Researcher: The target is methylated DNA-protein cysteine methyltransferase from Frankia.

Target sequence: MTYRHVDTAVGRLFLVRTQRGVVRVAFRDQDADFVLDSVTRQVGPAAEARCGQLDDVYRQIVEYLDGDRREFAVPLDTSLVGPAQREVLRALCAVPFGAAVTVGELAVAAGRPAEAAAVGLEVAANPLPILIPCHRVLRVGPDAAVYPGGCHVRHQLRALEARG

Starting binder: MSKELFDYIEKEFKKQGKYEVFKKILDKINFKEKTDEQLFKKLIKLLENGDDLDEDEEDAVYEMGQMLMQDHGPDFDFDFSDLLN

This is the structural model for those sequences.
Amino acid sequence: MTYRHVDTAVGRLFLVRTQRGVVRVAFRDQDADFVLDSVTRQVGPAAEARCGQLDDVYRQIVEYLDGDRREFAVPLDTSLVGPAQREVLRALCAVPFGAAVTVGELAVAAGRPAEAAAVGLEVAANPLPILIPCHRVLRVGPDAAVYPGGCHVRHQLRALEARG
Amino acid sequence: MSKELFDYIEKEFKKQGKYEVFKKILDKINFKEKTDEQLFKKLIKLLENGDDLDEDEEDAVYEMGQMLMQDHGPDFDFDFSDLLN
């Protein structure tokens, strides 16, 4: 497993990948040591990326943030995601660029229409923000805004997608 | 909840200046002597009864749920069927 910090328009990201793909994306305001320790405990030991590793992921994130990419062609490793959350994240991946859904609508799409509150928590715990588009989920209640990197990142991504 | 996870969550809320909100949520979920499954179900119930939460409290519930779920990772497989009605 390898990891890298990268600078982007939404701030400094911490990227972790396995042989299967990107397993974790974290933001600057998240404790990188805690994140890495948690991933190491669940997936196995990590090393800092050598030259060329994670370059493709970084390039695609930059292209997306520049408005030059709407979809990612990046392998994802869902090893950190339990069965119920996996179904929610799969349904979330079907929400297209520029669109948005409520947590209730996502719950229906995941086959769990009576579990909107649980689905909302599962969206908040998304280990792959940006790559799995949890910024396209609207709040469940009148005031809840849930995004792993904070509301300012979510606002930037939504504004980007609104411009086209 | 393990002591290590609790200490991490407490530390994160203190860093954000949100320790008082964290304590309020601990009281609302009656934190002591509950399993992680019971705690997570309590967080779900708080969100379902959102009239009892202000904006900061609701955000704190989501943050606690996020950290609890991410600590379990792929082993997070609680049965929520008893919350369906």
């Amino acid at each position: 497993m390898t990891y890298r910090h990268v600078d982007t328009a939404v701030g400094r990201l911490f990227l972790v990948r396995t042989q299967r793909g990107v397993v974790r994306v974290a933001f600057r305001d998240q404790d990188a040591d805690f994140v890495l320790d948690s991933v190491t405990r669940q997936v196995g030991p990590a090393a800092e990326a050598r030259c060329g590793q994670l370059d493709d992921v970084y390039r695609q994130i930059v292209e997306y943030l520049d408005g030059d990419r709407r979809e990612f062609a990046v392998p994802l490793d869902t090893s950190l995601v339990g069965p119920a959350q996996r179904e929610v994240l799969r349904a979330l991946c079907a929400v297209p660029f520029g669109a948005a859904v409520t947590v209730g609508e996502l719950a229906v799409a995941a086959g769990r229409p009576a579990e909107a509150a649980a689905v909302g928590l599962e969206v908040a715990a998304n280990p792959l923000p940006i790559l799995i588009p949890c910024h396209r989920v609207l709040r469940v209640g009148p005031d809840a805004a849930v995004y792993p990197g904070g509301c300012h990142v979510r606002h930037q991504l939504r504004a980007l997608e609104a411009r086209g | 909840m393990s002591k290590e996870l609790f200490d991490y969550i407490e530390k994160e809320f203190k860093k954000q200046g949100k320790y008082e909100v964290f304590k309020k949520i601990l009281d609302k979920i009656n934190f002591k002597e509950k399993t992680d499954e019971q705690l997570f179900k309590k967080l779900i119930k708080l969100l379902e009864n959102g009239d009892d939460l202000d904006e900061d409290e609701e955000d704190a519930v989501y943050e606690m749920g996020q950290m609890l779920m991410q600590d379990h990772g792929p082993d997070f497989d609680f049965d929520f069927s008893d919350l369906l009605n």

Modeller: Structures and binding outcomes alike are predictions from a modelled interface, not measurements.

Researcher: What do the binder mutations G65V and Q66E do?

Modeller: They are predicted to impair binding severely, so the starting design stays. In helix 4, V65 gains packing against target L121, but E66 loses glutamine's hydrogen bond to the target's A124 backbone and its contact with A125. Binder F40 and I44 also lose packing, suggesting a disturbance reaching helix 3.

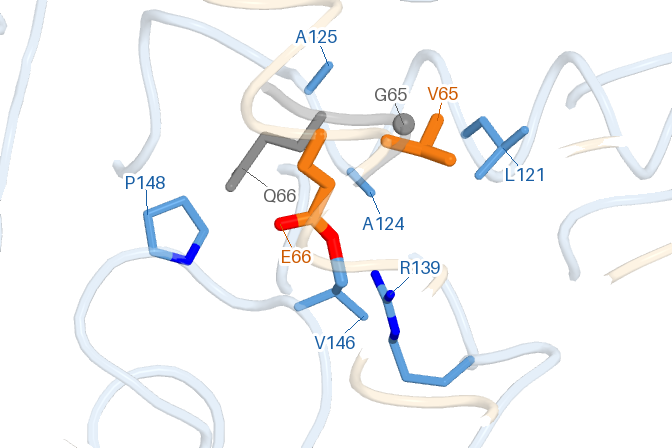
G65V and Q66E near target L121, A124 and A125, with old side chains gray, new ones orange and target residues blue. The close-ups each come from a single predicted structure, whose polar contacts are dashed; the description keeps to bonds found in a majority of the models.

Researcher: What about F40H, P74D, F80M and L84V?

Modeller: The modelled interaction gets weaker, and the set is dropped. Binder positions 40, 80 and 84 let go of target L121, A118 and the A114/E115 pair, respectively. Replacing the loop proline removes packing against target S79 and L80. Lost nonpolar contact is a plausible cause.

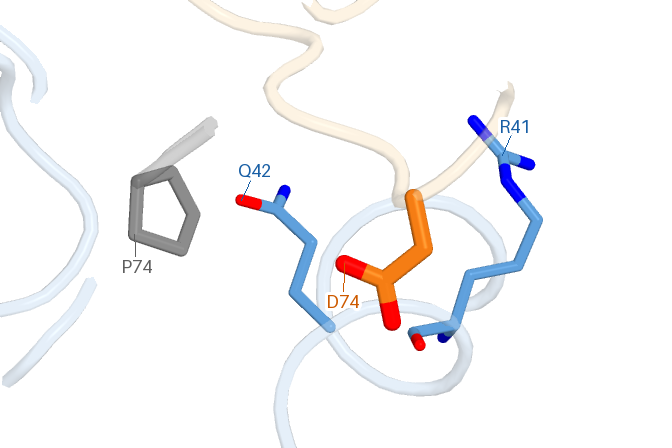
P74D near target R41 and Q42, with the old binder laid onto the new pose.

Researcher: And I44V with D71Y?

Modeller: This pair is predicted to improve binding and becomes the incumbent. In helix 4, Y71 trades a salt bridge with target R41 for packing against F34 and R41, keeping its backbone hydrogen bond to R41 and adding one to Q42. V44, in helix 3, reaches target L121 as well as A118. Either gain could matter.

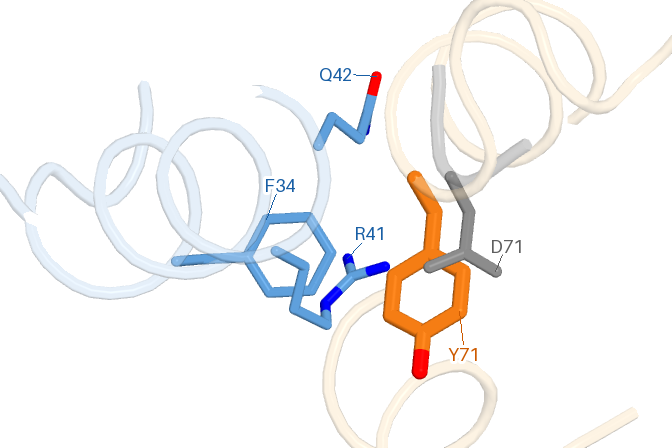
D71Y with target F34, R41 and Q42.

Researcher: How do E4Q and L43F fare on that background?

Modeller: Predicted binding is essentially unchanged, so neither is kept. Q4 removes a negative charge from helix 1 near target D37 but makes little contact. Binder position 43 only grazes target L121 with either side chain.

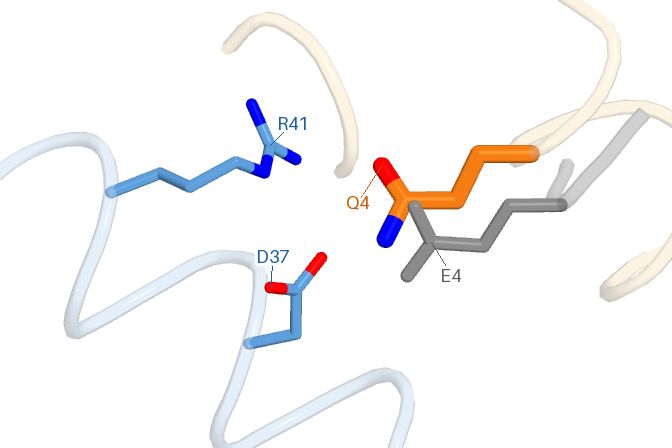
E4Q with target D37 and R41.

Researcher: What happens with E4R and Y71L?

Modeller: They weaken the modelled interaction and are discarded. R4 finds no stable partner. L71 touches target F34 and S38 but leaves R41, perhaps because leucine lacks a broad ring to lie against arginine. The salt bridge from binder K11 to target D31 also disappears.

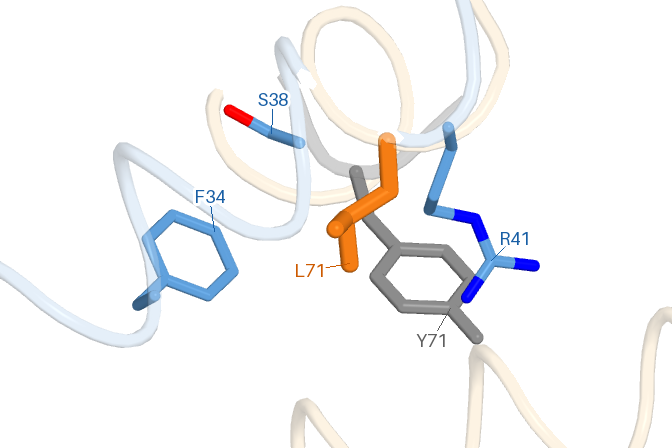
Y71L with target F34, S38 and R41.

Researcher: And the loop mutations G73S and L84W?

Modeller: They are predicted to impair binding, leaving the incumbent in place. S73 adds hydrogen bonds with target Q42 and L80, and W84 settles against target A114 and E115. However, binder F80 loses target A118, which may outweigh those gains.

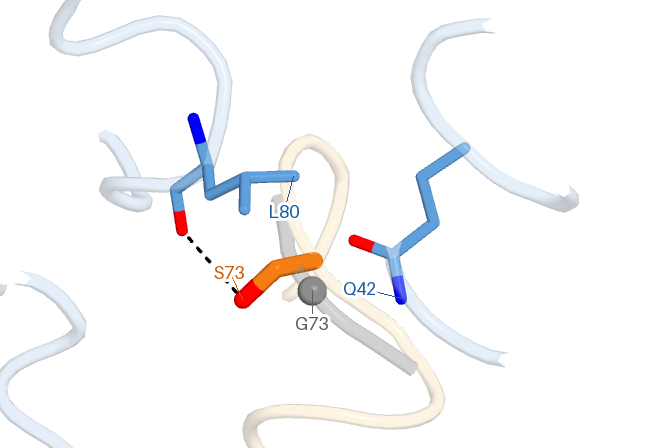
G73S with target Q42 and L80.

Researcher: What does the round with K11F and L47D give?

Modeller: A much weaker modelled interaction, so both are dropped. F11 forfeits the salt bridge to target D31. In helix 3, D47 puts a carboxylate against target A117 and L121, where leucine offers L121 a nonpolar partner. Stripping water from that charge is probably costly.

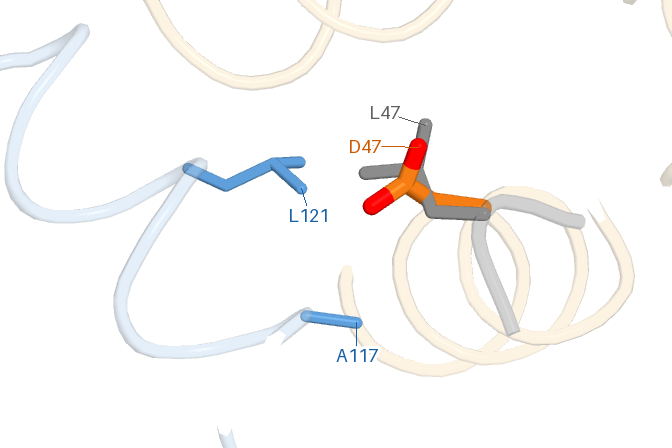
L47D with target A117 and L121.

Researcher: How about E4L and L47M?

Modeller: Predicted binding weakens, and the incumbent stays. L4 removes the like charge near target D37 without forming a lasting contact. M47 gives up target L121 and merely brushes A117, so packing is lost with no evident compensation.

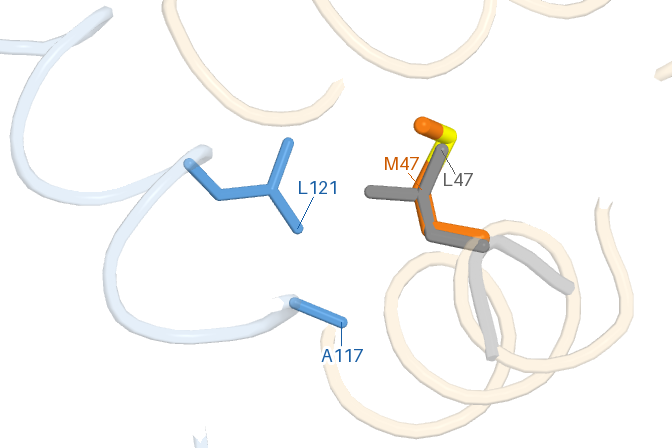
L47M with target A117 and L121.

Researcher: What about Y8S, Y62M, D77F and F80N?

Modeller: The set is predicted to impair binding greatly and is not kept. In helix 1, S8 retains target F34 but loses D31, while N80 in the loop loses target A118. M62, in helix 4, keeps tyrosine's partners, target G120, L121 and V146, and adds A145. The removed aromatic rings may fill these surfaces better.

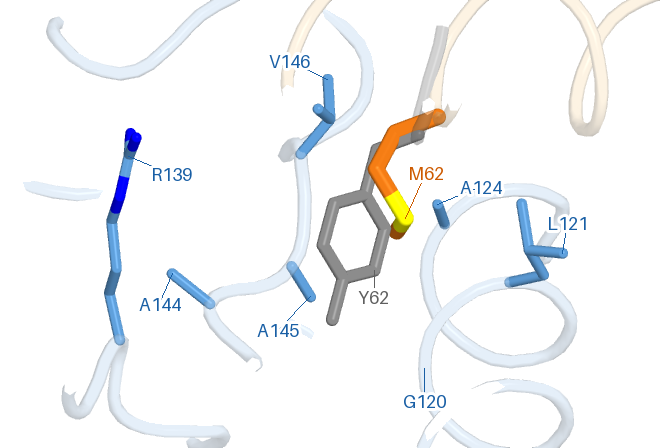
Y62M with target G120, L121, A145 and V146.

Researcher: And E4K with Q66R?

Modeller: The modelled interaction gets stronger, making this the incumbent. K4 turns repulsion from target D37 into a salt bridge, and binder Y8 gains a hydrogen bond to the same aspartate. R66 still lies against target A124 and A125, though it loses hydrogen bonds to the target backbone and approaches the positive R24. The contacts point toward K4, but neither mutation is tested alone.

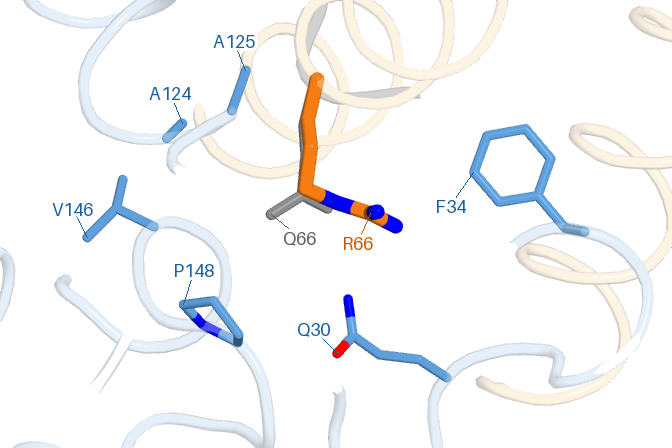
Q66R with target F34, A124 and A125.

Researcher: What follows from L5Y, Y62E, F80L and L84M?

Modeller: Predicted binding falls sharply, so none carries forward. E62 gains a salt bridge to target R139 but loses G120, and Y5 gains target F34. Binder L80 and M84 only skim target A118, while K4 and Y8 lose their bonds to target D37. The new contacts apparently cannot cover these losses.

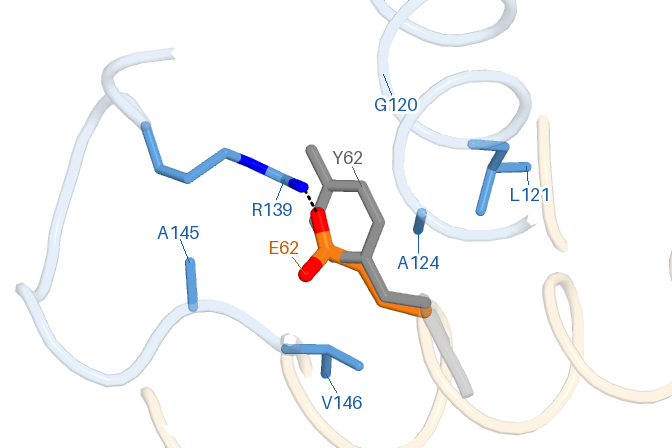
Y62E with target G120, L121, R139 and V146.

Researcher: How do F40Y and R66F do?

Modeller: The modelled interaction gets far weaker, and the incumbent stands. Y40 still meets target L121, and F66 still meets A124 and A125, so the contacts do not explain the drop.

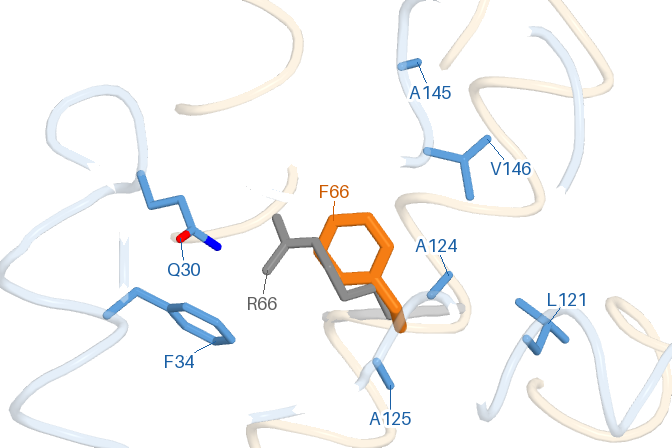
R66F with target L121, A124 and A125.

Researcher: What about L47A, E58D, E63T and F80Y?

Modeller: Together they are predicted to improve binding, and all join the incumbent. Y80 keeps a ring against target A118 and adds E115, a neighbor that may suit its polar hydroxyl. A47 gives up target L121, while D58 and T63 in helix 4 make little or no contact. Elsewhere, binder D77 gains a hydrogen bond to the target's A84 backbone, and R66 no longer sits near target R24. No single mutation can take the credit.

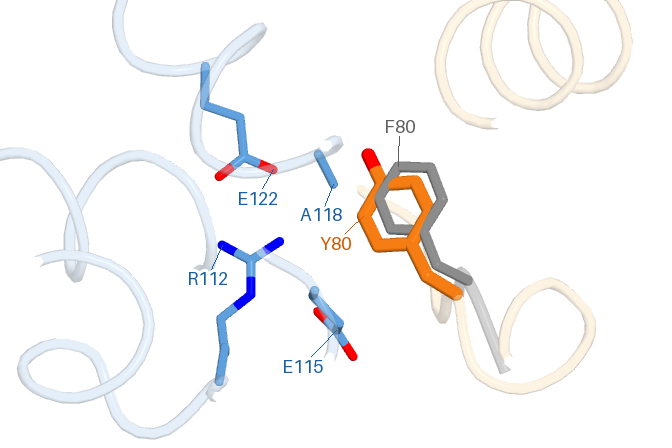
F80Y with target E115, A118 and E122.

Researcher: And L5E with Y62R?

Modeller: They greatly weaken the modelled interaction and are discarded. R62 holds target L121 and V146 but loses G120, and its charge probably suits this nonpolar patch poorly. E5 has no stable partner, and nearby K4 and Y8 lose their bonds to target D37.

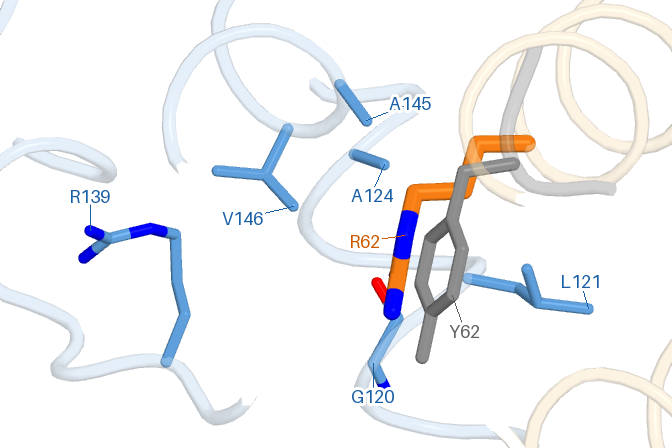
Y62R with target G120, L121 and V146.

Researcher: What do Y62W and Y80W do?

Modeller: They are predicted to impair binding, so both tyrosines stay. W62 extends its contacts to target V140, G141 and P142, while W80 keeps target A118 and swaps E115 for A84. Binder Q70 loses its hydrogen bond to the target's A125 backbone, hinting that the bulkier rings shift the fit.

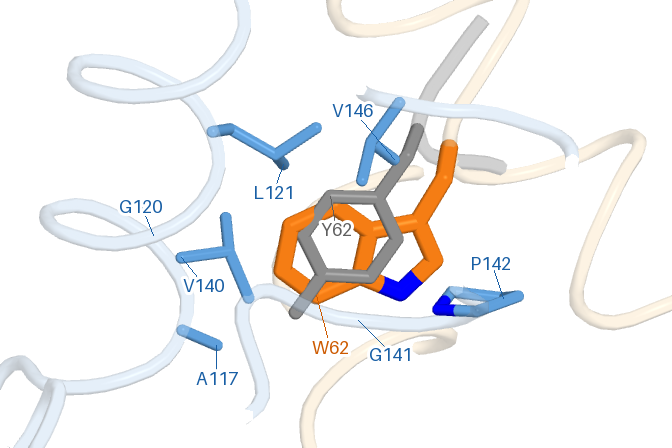
Y62W with target L121, V140, G141 and P142.

Researcher: Which design is best overall?

Modeller: The one carrying E4K, I44V, L47A, E58D, E63T, Q66R, D71Y and F80Y. Its predicted binding is far stronger than the starting design's, and its interface is modelled with confidence.

Final binder: MSKKLFDYIEKEFKKQGKYEVFKKILDKINFKEKTDEQLFKKLVKLAENGDDLDEDEDDAVYTMGRMLMQYHGPDFDFDYSDLLN

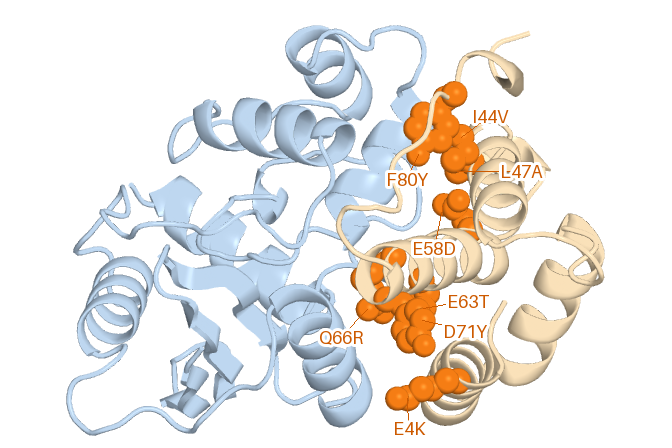
The final complex, with the target pale blue, the binder pale orange and side chains that differ from the start as orange spheres.

Researcher: What does this target want from a binder?

Modeller: The predictions favor nonpolar packing around target A118, L121 and A125, supplied by binder F40, V44, Y62, M69 and Y80. They favor tyrosine at 62 and 80, and at 71 against target F34 and R41. Long polar side chains suit binder positions 66 and 70, with R66 lying along target A124 and A125 and Q70 bonding to the A125 backbone. In helix 1, K4 and K11 pair with target D37 and D31, while Y8 covers F34 and bonds to D37.

The predictions disfavor designs with acid at binder position 47 or 66, phenylalanine at 66, either charge at 62, or nonaromatic or larger side chains at 62 and 80. These preferences are inferred from grouped mutations, and they suggest weighing each new contact against those it displaces.